The target is a nuclear transport factor 2 family protein from Cyclobacteriaceae.

Target sequence: MFKYAFLCLIILGFCQCAGPGTQNSTSKEDILSIEQKRFKAIVDRDVSHLEAVMADDLYYLHSNGEVDTKESYIKSIADGSRAYDDISIDDAEIRIYDNTAIINGICTYYRKHPDGSPNNLRLKYTNVYVEIAGDWKMVSWQSLRMDP

Starting binder sequence: MSSQERSRRFLRRKFGREFASVSPYLDEYEENPDSLEDYARAKEAIERMENPELRLLLLRQVYPE

Backbone model:
């Protein structure tokens, strides 16, 4: 325990001496992690996390053409009218332009029919994040249903 | 038997005539799931239902992601 605290200080000192590199930049892996955490928040009905990661001016264009705001989307999660068993990222391509990150991907929302049989939504989608005051916020979602 | 037919049978068995009142709107929506007008009509019919359990089950079926 004592030597780990001392070692951490030495490591920070040596990192400051590193040459030019990717200092202070958000990676594609960081953006993917944020998206995965947002999907988990939907599944878990974690309203607090959704309020934190969604921008106040979010434009949520659903696969059927309905548009939600941050408030109306989160309300549907909070009251349970929108609920899923799981959400997976099946494919993701991430492009980062300064303070903007664009995800083009395929995801699956797992849900059931009233009789308990699978009723999944598989979607081709775009999601856009913008870094606002040091936090990446979701600003624009659009999707299309993929047929089997 | 399709999963749609099994689900209607389950819902009719559990909720009876209250489900039957919304079934025509669900049928129109399910025949044309890309129609925002048919979706909106089905959603409005569901939202007017008195039974909160049935209303919630059906919203979960018609809501996209």
């Amino acid at each position: 325990m004592f030597k780990y605290a001392f070692l951490c200080l030495i490591i920070l000192g040596f990192c400051q001496c590193a040459g030019p590199g990717t200092q202070n930049s958000t990676s594609k892996e960081d953006i993917l992690s944020i998206e995965q955490k947002r999907f988990k928040a939907i599944v878990d009905r974690d309203v607090s996390h959704l309020e934190a990661v969604m921008a106040d001016d979010l434009y949520y264009l659903h696969s059927n053409g309905e548009v939600d705001t941050k408030e109306s989307y989160i309300k549907s999660i909070a009251d349970g009218s929108r609920a899923y068993d799981d959400i997976s990222i099946d494919d993701a391509e991430i492009r980062i332009y300064d303070n903007t990150a664009i995800i083009n991907g395929i995801c699956t929302y797992y849900r059931k029919h009233p009789d308990g049989s699978p009723n999944n939504l598989r979607l081709k989608y775009t999601n856009v994040y913008v870094e606002i005051a040091g936090d990446w916020k979701m600003v624009s979602w659009q999707s299309l249903r993929m047929d089997p | 038997m399709s999963s749609q037919e099994r689900s209607r049978r389950f819902l009719r068995r559990k909720f009876g005539r209250e489900f039957a009142s919304v079934s025509p709107y669900l049928d129109e929506y399910e025949e044309n799931p890309d129609s925002l007008e048919d979706y909106a009509r089905a959603k409005e019919a569901i939202e007017r239902m008195e039974n909160p359990e049935l209303r919630l089950l059906l919203l979960r079926q018609v809501y996209p992601e």

Every structure and binding outcome described here comes from computation, not from experiment.

The first design is S3P+P24G+Y63L, and predicted binding is improved. In the binder's C-terminal loop, Leu63 keeps the contacts that tyrosine made with target Ser81 and Arg82, so an aromatic ring seems unnecessary there. Pro3 in helix 1 still touches target His113, and position 24 has no steady contact before or after. These similar contacts do not explain the gain. This design becomes the current lead.

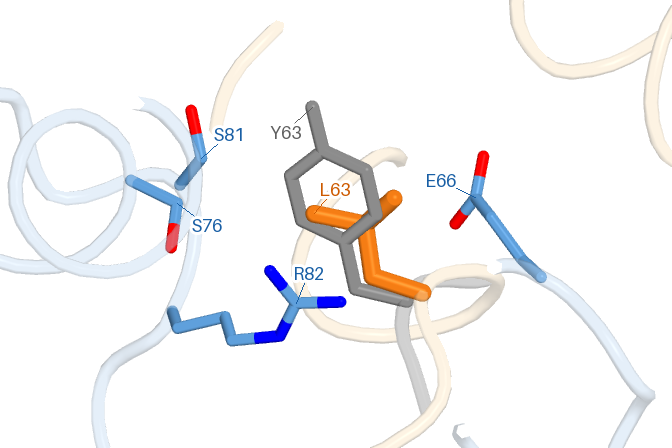
Y63L near target Ser81 and Arg82, with the old side chain in gray, the new one in orange and target residues in blue. Only one of the repeated predictions is pictured each time, with dashes for its possible hydrogen bonds; the discussion ignores those that don't recur across predictions.

With L11M+K43R+L56F, predicted binding is reduced. Binder Met11 still meets target Pro114, and Arg43 preserves the salt bridge to target Glu66. In helix 4, the larger Phe56 reaches target Asp79 as well as Gly80. Binder Ser7 loses its hydrogen bond to target His113, but the contacts offer no clear cause, and the lead stands.

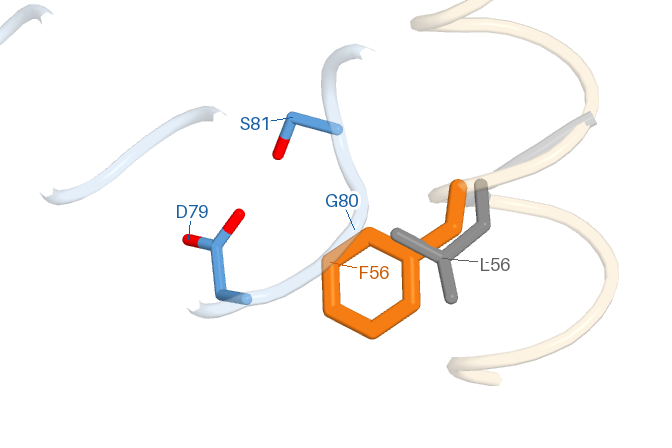
L56F beside target Asp79, Gly80 and Ser81.

F10M+R60E+Q61L also reduces predicted binding. Binder Arg60 had hydrogen-bonded to the backbone of target Gly80 and lain against Ala83. Glutamate, shorter and unable to donate a side-chain hydrogen bond, does neither. Leu61 gives up glutamine's hydrogen bonds to target Lys112 and Asn119, while Met10 keeps phenylalanine's contacts. The helix 4 changes are the likelier cause, and the lead is retained.

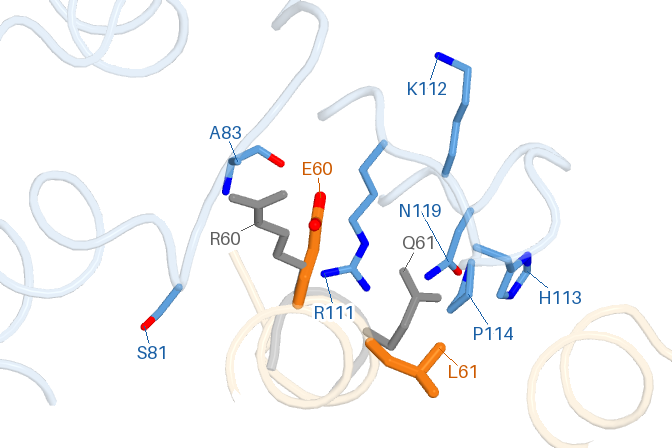
R60E and Q61L with target Ser81, Ala83, Arg111 to Pro114 and Asn119.

Predicted binding is greatly reduced by F10A+L59K+L63M, which is discarded. Binder Phe10 had covered target Pro114 and Asp115, and alanine's methyl group holds neither. Lys59 and Met63 keep their predecessors' contacts around target Ser81. The lost packing in helix 1 may be responsible, although the other mutations could contribute.

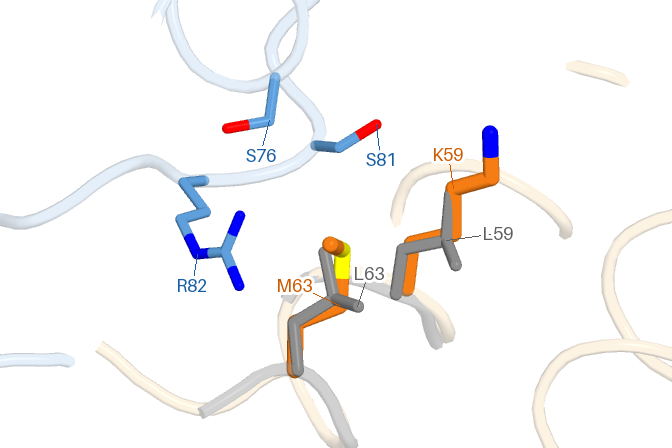
L59K and L63M near target Ser76, Ser81 and Arg82.

S7D+P33F+E65P leaves predicted binding essentially unchanged, so the lead stays. The binder's terminal Glu65 had hydrogen-bonded to target Ser63, Trp141 and Ser143. Proline gives up these bonds and nestles against target Tyr109, Leu121 and Leu123, suggesting that nonpolar contact can replace polar bonding here. Binder Asp7 retains a hydrogen bond to target His113, and Phe33 makes no steady contact.

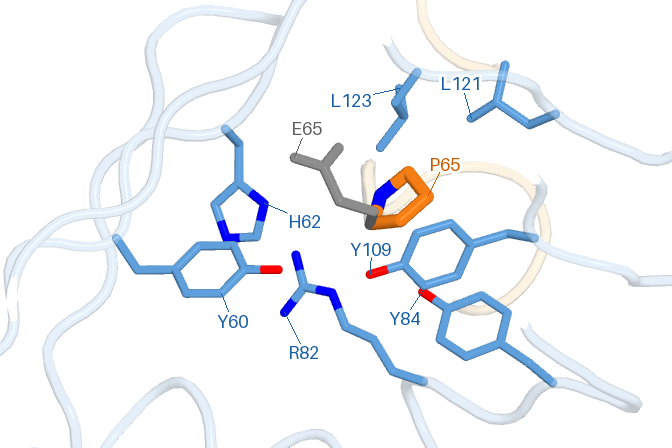
E65P among target Tyr60, His62, Tyr84, Tyr109, Leu121 and Leu123.

For F10L+Y39F+M49V+E65P, predicted binding is improved. Binder Pro65 now touches target Tyr84 as well as Tyr109, Leu121 and Leu123, a hydrophobic setting suited to its compact ring. Phe39 in helix 3 stays against target Glu66 without tyrosine's hydrogen bond. Leu10 keeps contact with target Asp115, and Val49 has no steady partner. Because E65P also appeared in a neutral design, it cannot simply take the credit. All four mutations enter the current lead.

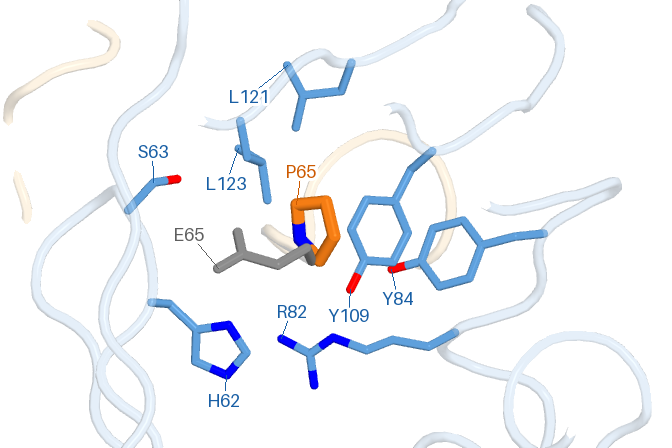
E65P with target His62, Tyr84, Tyr109, Leu121 and Leu123.

L11G+L59I+L63N greatly reduces predicted binding and is dropped. Glycine removes the side chain that binder Leu11 laid against target Pro114, and it also tends to destabilize helices. Asn63 trades leucine's packing against target Ser81 for a hydrogen bond to its backbone, while Ile59 still touches that serine. The new bond apparently cannot offset the losses.

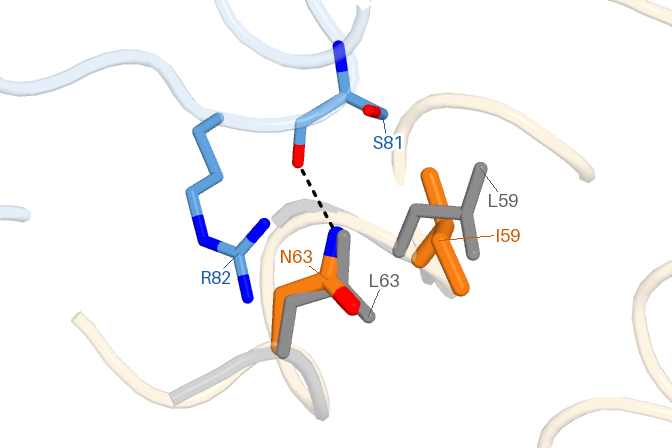
L59I and L63N beside target Ser81 and Arg82.

Under P3Q+P33G+L63W, predicted binding is again greatly reduced. Binder Trp63 adds contact with target Ser76 and hydrogen bonds to Ser81, and Gln3 shifts from target His113 to Ser117. Meanwhile, binder Lys43 loses its salt bridge to target Glu66, and Pro65 leaves target Tyr84. The bulky indole may disturb the wider fit, or Gly33 may loosen its loop. The lead is kept.

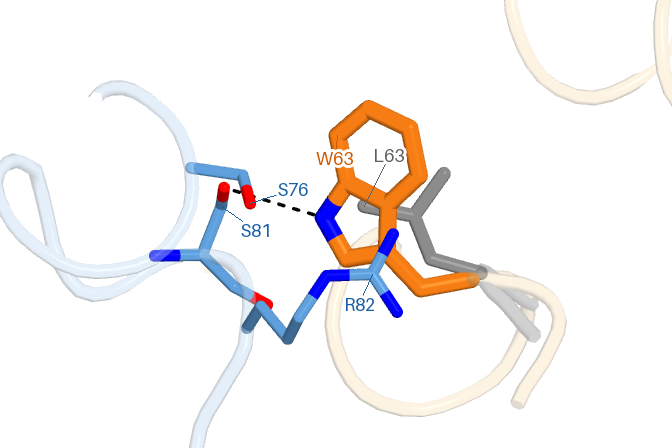
L63W with target Ser76, Ser81 and Arg82.

S7T+F39E+K43R is set aside, with predicted binding greatly reduced. Binder Phe39 had rested against target Glu66, whereas Glu39 only grazes target Asn64 and brings a negative charge into an acidic neighborhood. Thr7 lacks serine's hydrogen bond to the backbone of target Asp115. Arg43 maintains the salt bridge, so the other two mutations look more suspect.

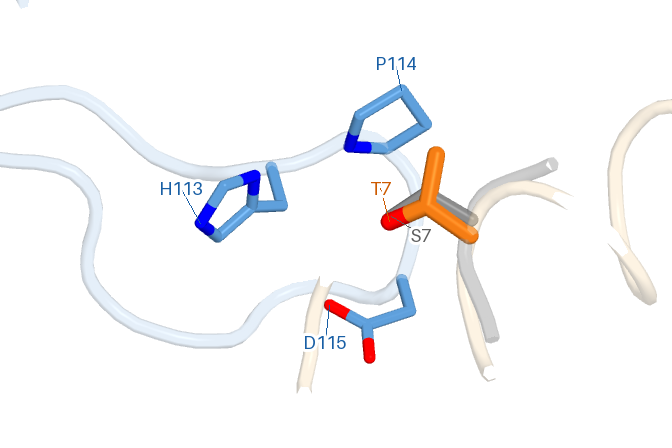
S7T near target His113, Pro114 and Asp115.

Predicted binding is about unchanged with P33Y+L59F+Q61K+P65A, and the lead remains. Binder Ala65 keeps only Tyr109 among proline's packing partners, but its backbone gains hydrogen bonds to target Trp141 and Ser143. Lys61 loses glutamine's hydrogen bonds, and Phe59 still meets target Ser81. Tyr33 forms new contacts with target Ser63, Asn64 and Arg145. Gains and losses plausibly cancel.

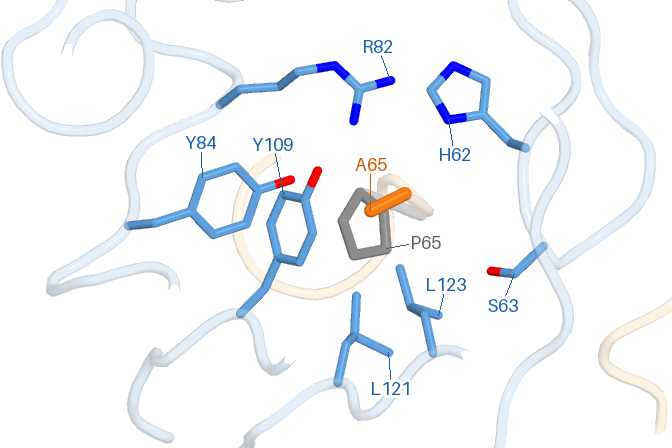
P65A among target His62, Tyr84, Tyr109, Leu121 and Leu123.

L11F+F39W+L59A+P65R brings greatly reduced predicted binding and is not kept. Binder Arg65 abandons proline's hydrophobic contacts and places a positive charge near target Arg111 and Arg145, where repulsion is likely. Phe11, Trp39 and Ala59 keep their predecessors' partners, although the salt bridge from binder Lys43 to target Glu66 disappears.

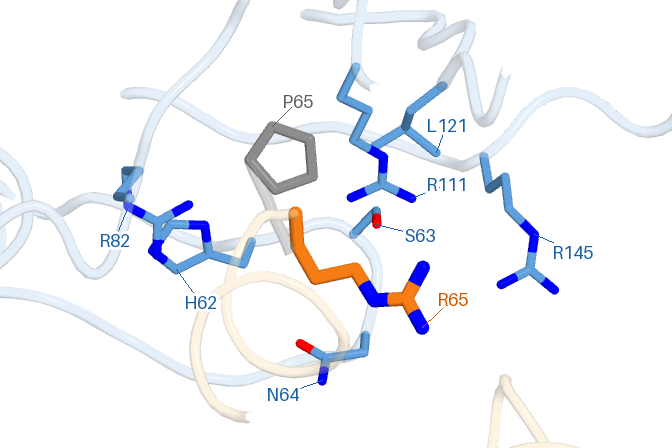
P65R with target His62, Arg111, Leu121 and Arg145.

With S7G+P33V+L36R+P64A, predicted binding is greatly reduced, and the lead holds. Binder Gly7 loses serine's hold on target Pro114 and Asp115, and Arg36 lacks leucine's packing against target Asn64 and Glu66. Ala64 preserves its backbone hydrogen bonds but loses the contact between the proline ring and target His62. Val33 has no steady partner. Several patches thin out together, so the cause may be shared.

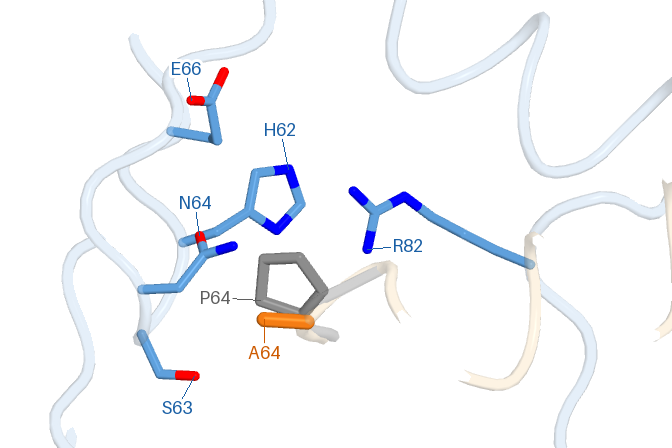
P64A near target His62, Asn64 and Arg82.

P3E+L11A+L56S is rejected as well, since predicted binding is greatly reduced. Like glycine earlier, binder Ala11 fails to reach target Pro114. Ser56 swaps leucine's contact with target Gly80 for a hydrogen bond to the Asp79 backbone, and Glu3 touches target His113 and Ser117. Removing two leucines probably costs more than these polar replacements return.

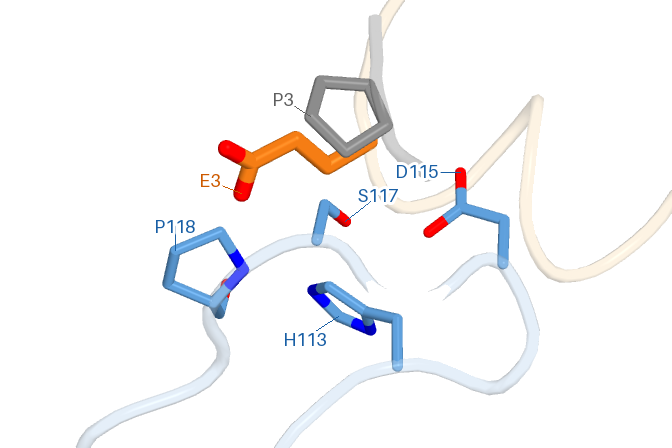
P3E beside target His113, Asp115, Ser117 and Pro118.

For P3L+L56Y+R60I, predicted binding is reduced, leaving the lead in place. Binder Ile60 preserves arginine's backbone bonds and contact with target Ala83, but cannot hydrogen-bond to Gly80. Tyr56 moves to target Asp79 and Ser81, and Leu3 only brushes target His113. As with R60E, the missing bond to Gly80 is a possible cause.

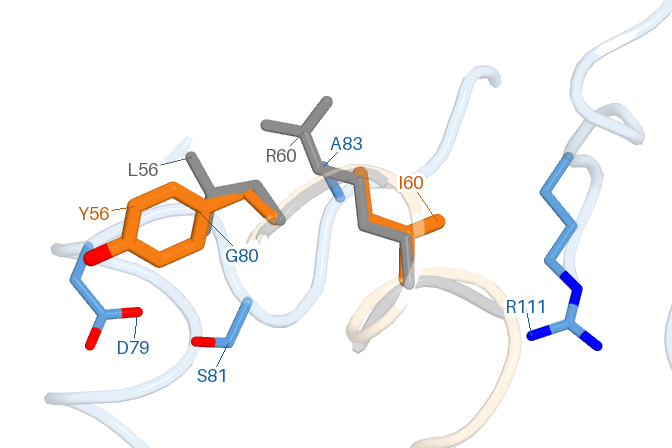
L56Y and R60I with target Asp79, Gly80, Ser81, Ala83 and Arg111.

S7F+Y29A+L36F+P65F greatly reduces predicted binding and is abandoned. Binder Phe65 finds most of proline's hydrophobic partners, and Phe36 remains against target Glu66, while Ala29 removes only a faint contact. In helix 1, Phe7 loses the hydrogen bond to target Asp115, and binder Leu10 and Leu11 both lose their packing. A large ring at position 7 may push this helix away from the target.

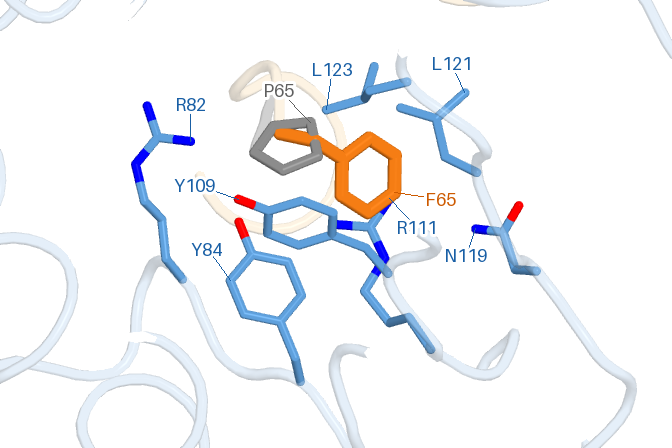
P65F among target Tyr84, Tyr109, Arg111, Leu121 and Leu123.

Predicted binding is greatly reduced with P33A+R60V+L63Y, so the lead is unchanged. Binder Val60 neither bonds to target Gly80 nor reaches Ala83, and Ala33 stays at the fringe. Tyr63 keeps leucine's partners, but the Lys43 salt bridge and the contact between Pro65 and target Tyr84 vanish, as they did with Trp63. The repetition hints that a large ring at position 63 fits less well than leucine.

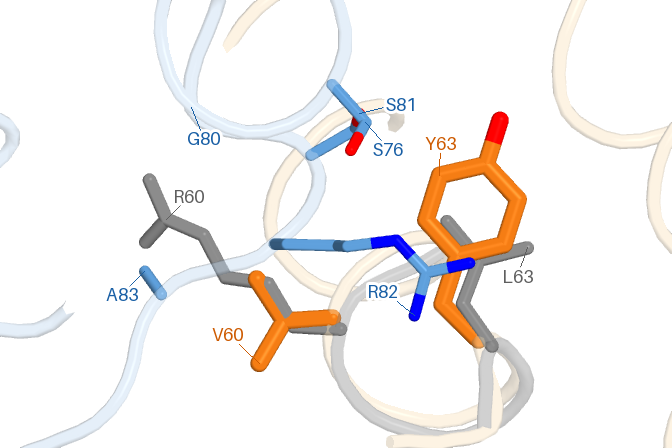
R60V and L63Y near target Gly80, Ser81, Arg82 and Ala83.

With A40K+L56I+Q61I, predicted binding is improved. Binder Ile56 shifts from target Gly80 to Asp79 and Ser81. Ile61 stays against target Pro114 without glutamine's hydrogen bonds, which therefore seem dispensable. Lys40 only grazes target Glu66, though its charge is complementary. Binder Arg60 loses its backbone bonds but also moves away from the like charge of target Arg45. No mutation is tested alone, and all three join the current lead.

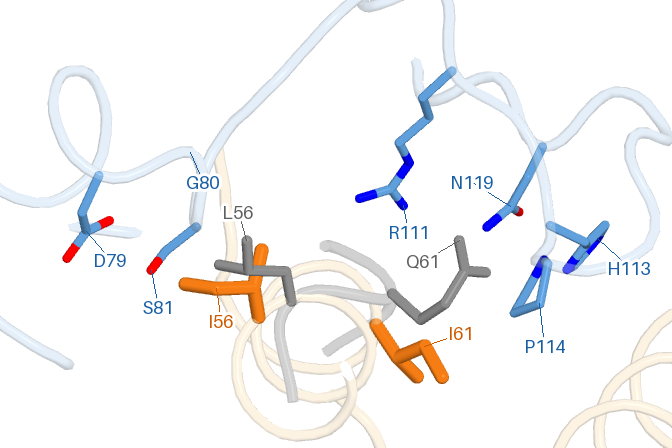
L56I and Q61I with target Asp79, Gly80, Ser81, Pro114 and Asn119.

R6K+L10N+F39R+I56Y greatly reduces predicted binding and is discarded. The model cannot place this binder reliably, so its new contacts are unknown. In the lead, binder Arg6 forms a salt bridge with target Asp115, Leu10 lies against the same residue, Phe39 meets target Glu66, and Ile56 meets target Asp79 and Ser81. Disturbing all three patches together may be too much.

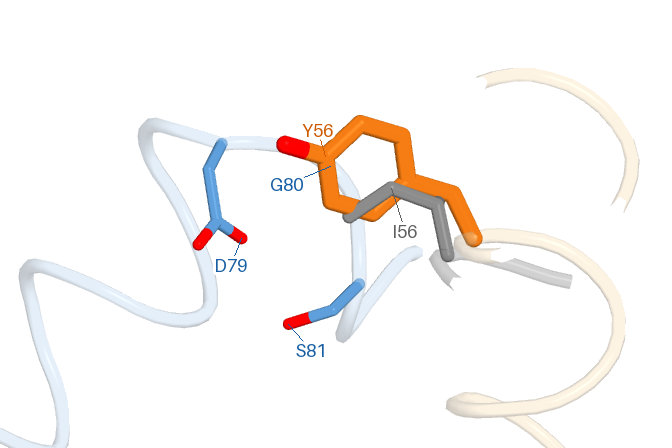
I56Y with target Asp79, Gly80 and Ser81.

The best design overall combines S3P+P24G+Y63L, F10L+Y39F+M49V+E65P and A40K+L56I+Q61I. Its predicted binding is greatly improved over the start, and its modelled interface is confident.

Final binder sequence: MSPQERSRRLLRRKFGREFASVSGYLDEYEENPDSLEDFKRAKEAIERVENPELRILLLRIVLPP

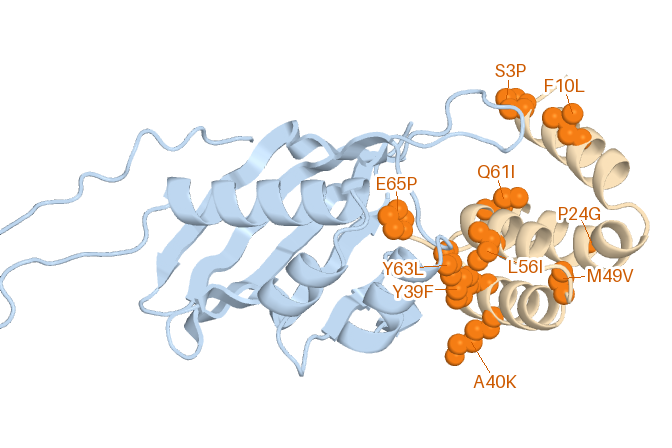
The final complex, with the target in pale blue, the binder in pale orange and side chains that differ from the start as orange spheres.

Because mutations always come in groups, preferences at single positions remain inferences. Against the target loop from His113 to Asp115, the predictions favor binder Arg6 for its salt bridge, a small polar residue at position 7, leucines at 10 and 11, and Ile61 beside Pro114. Near target Glu66, they favor nonpolar Leu36 and Phe39. Along target Asp79 to Ala83, they favor aliphatic Ile56, Leu59 and Leu63, with Arg60 bonding to the Gly80 backbone. At the binder's C terminus, they favor Pro64 against target His62 and a compact Pro65 among Tyr84, Tyr109, Leu121 and Leu123.

The predictions disfavor designs with alanine at position 10, glycine or alanine at 11, a charge at 39, replacements for Arg60, large aromatic rings at 7, 56 or 63, or arginine at 65 near the target's own arginines.